Researcher: The target is SenC, an electron transporter from Methylobacterium. The site is a patch of helices and adjoining loops, and the binder is a 66-residue minibinder.

Target sequence: MGSASSWLRRLGLSLALSAALSGPAAALSAAAGPLVWPAGRGLVDQTGAPVSEARFAGRLRLVYFGYTRCPDLCPTALMTVTQALDDLPPALLSQLVPVMVAADPEHDGPAVLARYLDTFHPAIVAVTGPVATIDGLAAAYAAPIRRHDGTVDHPSDLFLVGPAGDLLGRLPYTVAPEALAAALRAALAR

Starting binder: SLRGLVQKNIPVFLKQYRIRKGLAPDAELTDADKDEIKESVVRVFNNPAGFDIAEEVIAEYDREHQ

How do they meet?

Modeller: Every structure and outcome here is computed, not measured. The binder's first helix lies against target Met79, Thr82, Gln83 and Asp86. Its second helix meets target Pro75, Arg115, Thr119 and Phe120, and the following loop reaches target Arg69. Each round mutates the incumbent, the best binder so far.

Researcher: Is Lys15Asp expected to keep, gain or lose binding?

Modeller: It is expected to keep it. Lys15, in the first helix, forms a salt bridge with target Asp86, whereas aspartate finds no lasting partner. The bridge therefore seems dispensable. A tie leaves the incumbent in place.

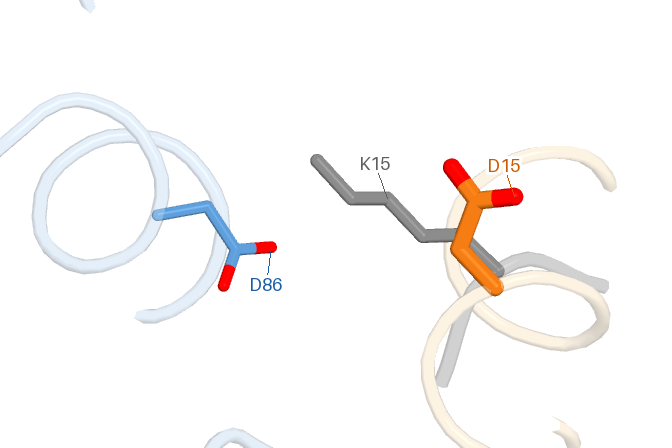
Lys15Asp beside target Asp86, with the old side chain gray, the new one orange and target residues blue. These views use one predicted model apiece and draw its polar contacts as dashes; the discussion ignores those that don't recur across predictions.

Researcher: Any binding penalty from Val44Phe?

Modeller: Yes, a predicted penalty. Val44, in the second helix, nestles against target Pro75, Thr119 and Phe120. With phenylalanine the binder has no reliable placement, perhaps because the ring is too large for that space.

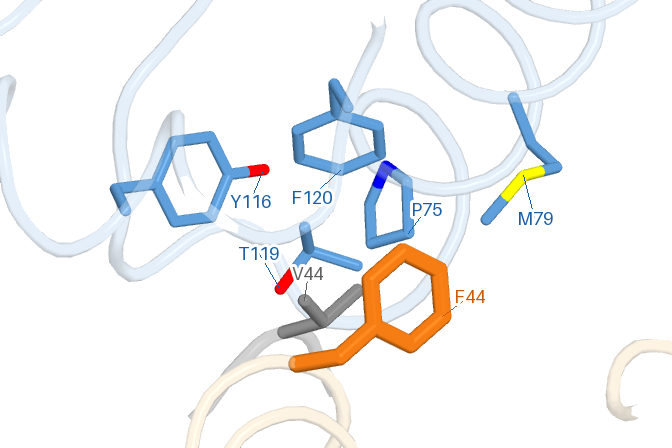
Val44Phe among target Pro75, Thr119 and Phe120.

Researcher: Does Leu5Gln bind more tightly or more loosely than the incumbent?

Modeller: More loosely, in the prediction. Leu5, in the first helix, only grazes target Asp72 and Thr76, yet glutamine leaves the docking uncertain. Such faint contacts do not explain the loss.

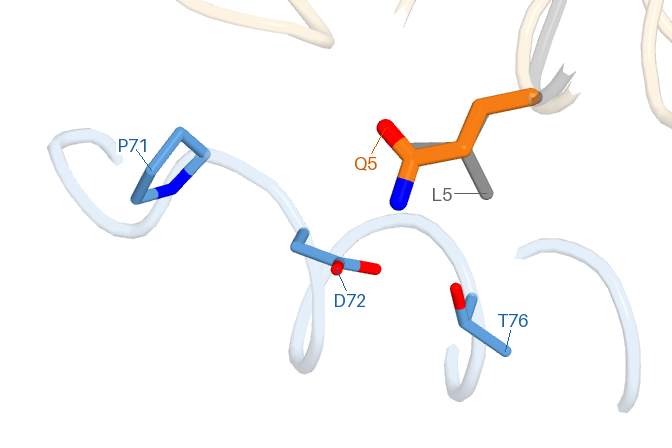
Leu5Gln overlaid on the earlier pose, near target Asp72 and Thr76.

Researcher: What happens to binding with Val12Leu?

Modeller: It is predicted to stay put. Val12, in the first helix, rests on target Met79 and Gln83. The longer leucine also reaches target Thr82, with no evident benefit.

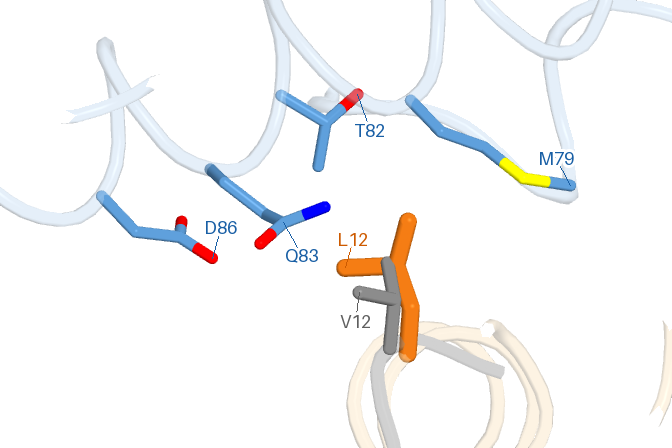
Val12Leu beside target Met79, Thr82 and Gln83.

Researcher: Is Val12Ile a poorer binder than the incumbent?

Modeller: No, it is modelled as equivalent. Isoleucine keeps valine's contacts with target Met79 and Gln83, so this position appears to accept several branched hydrocarbon side chains. Valine stays.

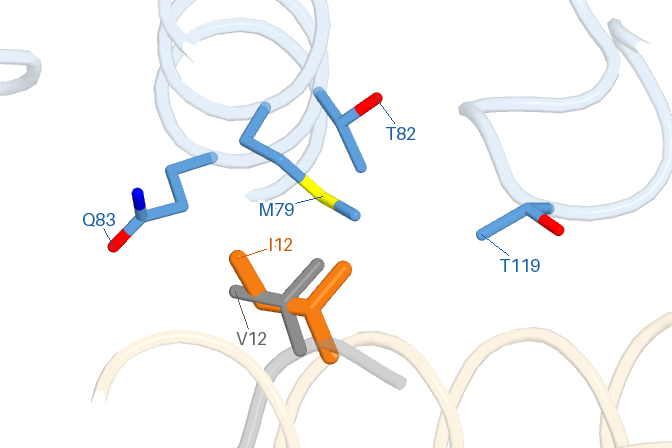
Val12Ile beside target Met79 and Gln83.

Researcher: Should Phe13Ser keep, gain or lose binding?

Modeller: It is expected to lose binding. Phe13, in the first helix, spans target Met79 and Thr119. The serine variant has no dependable pose, plausibly because a small polar group cannot replace the ring's broad nonpolar surface.

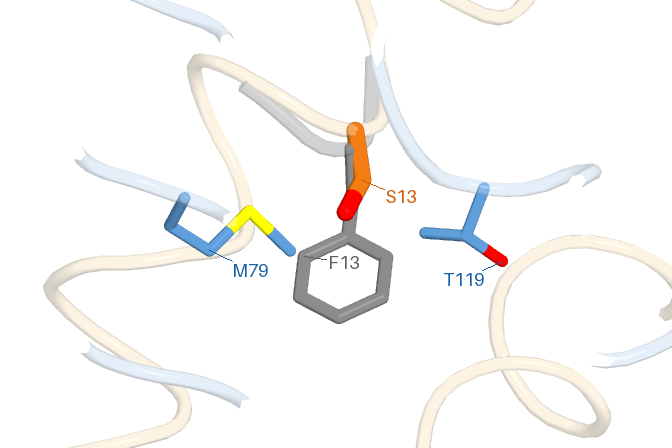
Phe13Ser overlaid on the earlier pose, with target Met79 and Thr119.

Researcher: Does Leu5Met carry a binding penalty?

Modeller: None is predicted, and no bonus either. Flexible methionine settles against target Asp72, which leucine merely brushes, but the closer contact does not displace the incumbent.

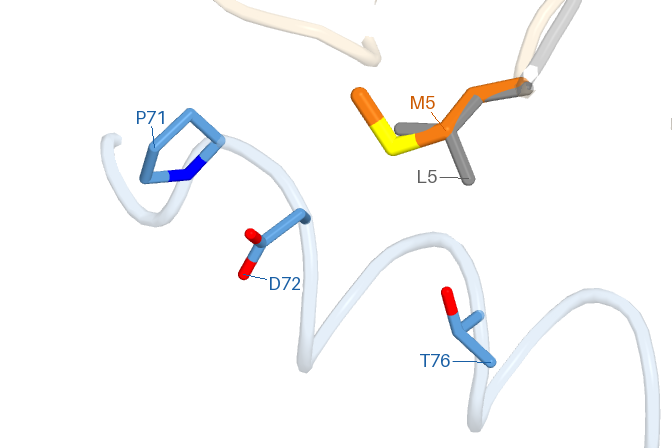
Leu5Met near target Pro71, Asp72 and Thr76.

Researcher: Is binding tighter or looser with Ser40Leu?

Modeller: Looser, as modelled. Ser40, in the second helix, lightly touches target Thr119, and with leucine the complex becomes uncertain. There may be too little room for a bulky nonpolar group.

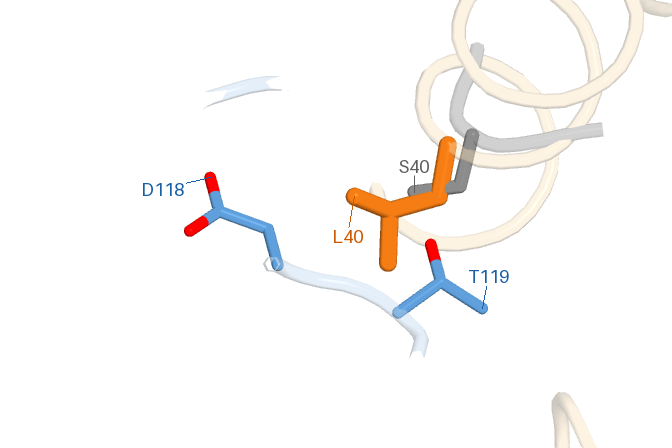
Ser40Leu near target Asp118 and Thr119.

Researcher: What does Val44Tyr do to binding?

Modeller: Predicted binding goes down. Valine's fit against target Pro75, Thr119 and Phe120 gives way to an unreliable pose. Both aromatic replacements fare worse, which supports a size limit here.

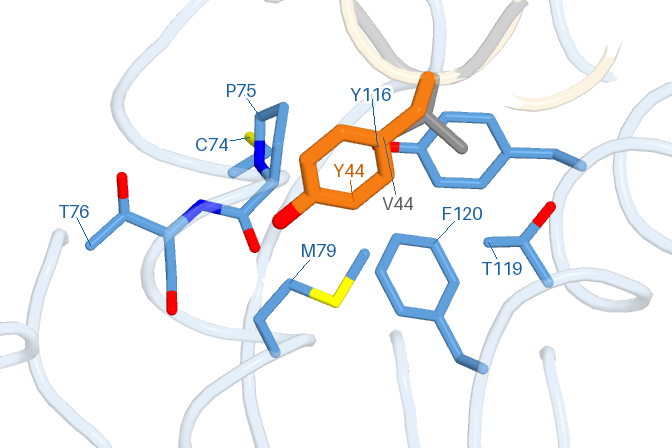
Val44Tyr overlaid on the earlier pose, among target Pro75, Thr119 and Phe120.

Researcher: Does Lys15Leu make a poorer binder?

Modeller: Yes, a poorer one is predicted. Leucine cannot form the salt bridge to target Asp86, and no clear docking emerges. Since aspartate gives up that bridge harmlessly, the trouble may instead be a greasy side chain at a position suited to polar ones.

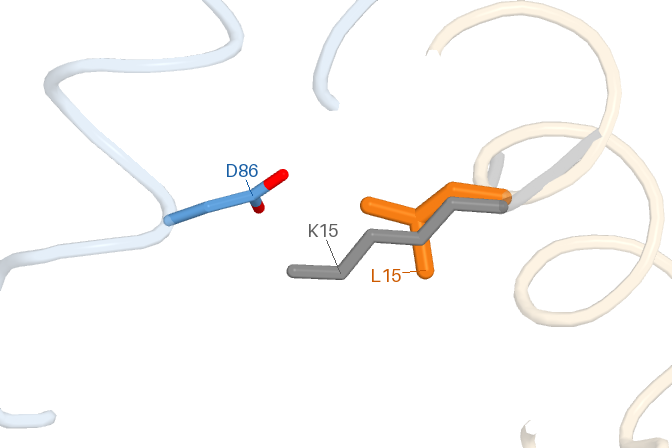
Lys15Leu overlaid on the earlier pose, beside target Asp86.

Researcher: Would Asn46Lys keep, gain or lose binding?

Modeller: It is predicted to lose binding. Asn46, in the binder's loop, leans on target Arg69 and hydrogen-bonds to its backbone. The lysine variant cannot be placed with confidence; a longer, positive side chain may sit badly beside arginine.

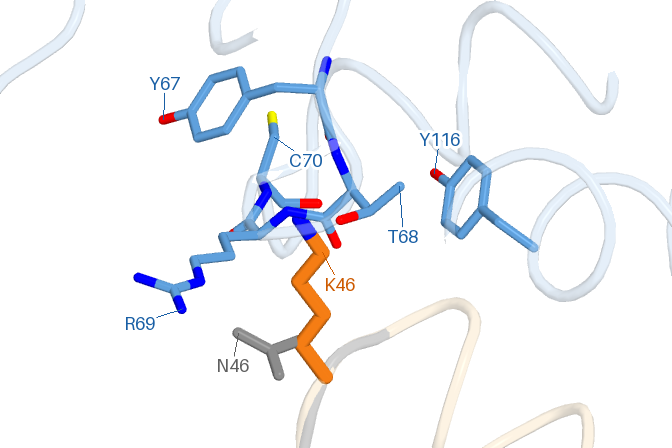
Asn46Lys overlaid on the earlier pose, near target Thr68, Arg69 and Cys70.

Researcher: Any penalty from Phe13Tyr?

Modeller: Yes, a computed binding penalty. Only a hydroxyl is added to the ring that lies on target Met79 and Thr119, yet the pose becomes doubtful. That polar group may lack room or a hydrogen-bond partner.

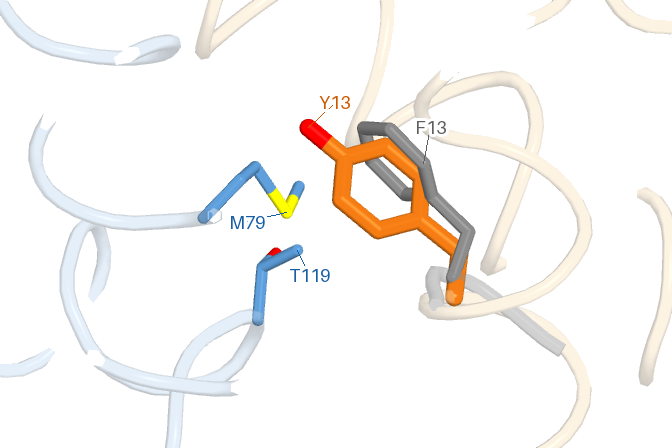
Phe13Tyr overlaid on the earlier pose, with target Met79 and Thr119.

Researcher: Does Gln16Tyr bind more tightly or more loosely?

Modeller: Far more tightly, by prediction, and it replaces the starting design as incumbent. Gln16, in the first helix, touches target Thr82 and hydrogen-bonds to target Asp86. Tyrosine keeps both interactions and adds packing against target Asp86, His121 and Pro122. The gain probably comes from a broad ring reaching that target loop while the hydrogen bond is preserved.

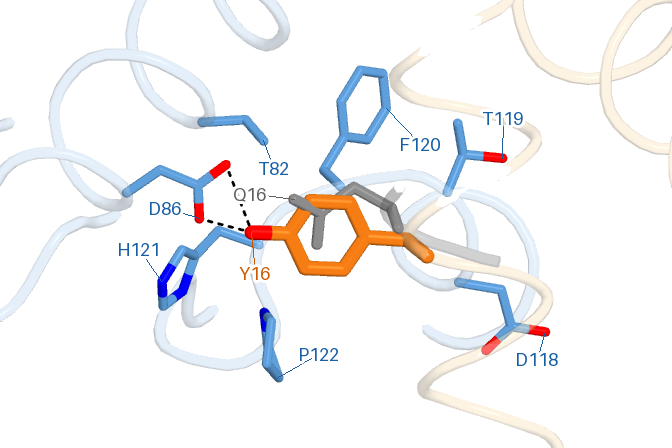
Gln16Tyr among target Thr82, Asp86, His121 and Pro122.

Researcher: What happens to binding when Arg43Ile is added?

Modeller: Predicted binding goes up, and the mutation is carried forward. Arg43, in the second helix, contacts target Arg115 and hydrogen-bonds to its backbone, but brings two positive charges together. Isoleucine gives up that bond and lies against target Arg115 and Tyr116, while binder Ser40 gains a hydrogen bond to target Arg115. Relieved repulsion, new packing and the new bond may all contribute.

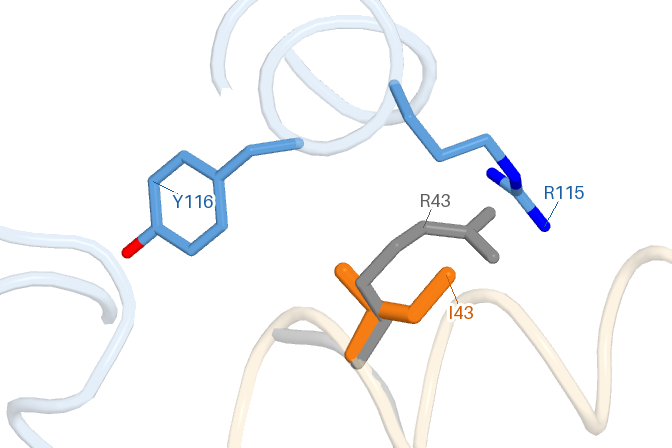
Arg43Ile beside target Arg115 and Tyr116.

Researcher: Is the Asn9Tyr variant a poorer binder than this incumbent?

Modeller: No, it is predicted to be better, and becomes the incumbent. At this first-helix position, both asparagine and tyrosine rest on target Met79. Aromatic rings often pair well with methionine, though the unchanged partner leaves the cause unsettled.

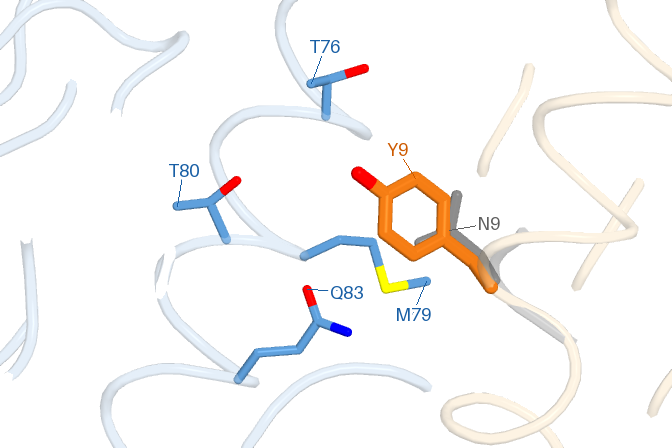
Asn9Tyr near target Thr76, Met79, Thr80 and Gln83.

Researcher: Is Asn46Asp expected to keep, gain or lose binding?

Modeller: It is expected to keep it, so asparagine stays. Aspartate still leans on target Arg69 but loses the backbone hydrogen bond. Either that bond matters little, or a negative charge near arginine compensates.

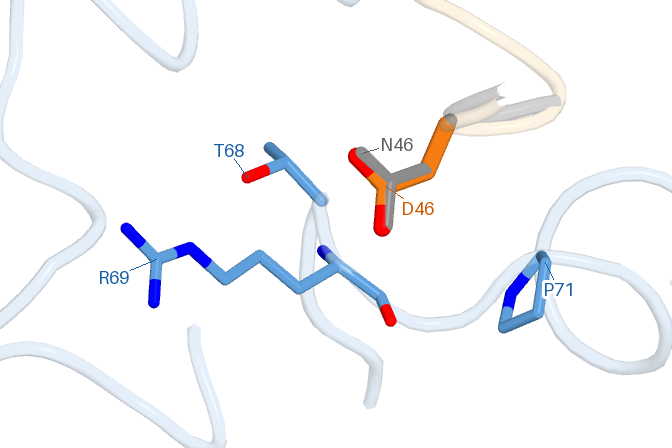
Asn46Asp near target Thr68, Arg69 and Pro71.

Researcher: Any binding penalty from Phe45Tyr?

Modeller: Neither penalty nor bonus is predicted. Both rings, at the end of the second helix, lie against target Pro75, and the hydroxyl gains no partner. Phenylalanine stays.

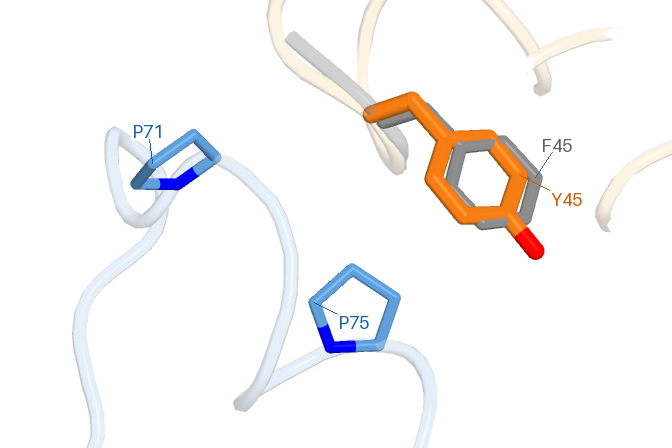
Phe45Tyr beside target Pro71 and Pro75.

Researcher: Which design is best overall?

Modeller: The one carrying Asn9Tyr, Gln16Tyr and Arg43Ile. Its interface is confidently modelled, and its predicted binding is far better than the starting design's.

Final sequence: SLRGLVQKYIPVFLKYYRIRKGLAPDAELTDADKDEIKESVVIVFNNPAGFDIAEEVIAEYDREHQ

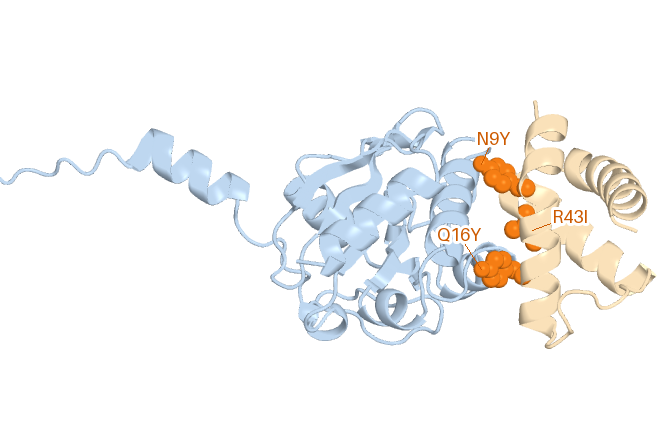
The whole final complex, with the target pale blue, the binder pale orange and the side chains changed by Asn9Tyr, Gln16Tyr and Arg43Ile as orange spheres.

Researcher: What does this target want from a binder?

Modeller: On the first helix, the predictions favor covering target Met79 with binder Tyr9, Phe13 and a branched hydrocarbon side chain at position 12. They strongly favor binder Tyr16, which hydrogen-bonds to target Asp86 while reaching target His121 and Pro122. Binder Arg20 forms a salt bridge and a backbone hydrogen bond with target Asp118, though no round tests its importance.

On the second helix, they favor small, polar Ser40 and uncharged Ile43 beside target Arg115, compact Val44 against target Pro75, Thr119 and Phe120, and either phenylalanine or tyrosine at binder position 45. In the binder's loop, asparagine or aspartate at position 46 suits target Arg69.

They disfavor aromatic rings at binder position 44, serine or tyrosine at 13, leucine at 15 or 40, and glutamine at 5. Positive side chains at 43 and 46, next to the target's arginines, also look best avoided.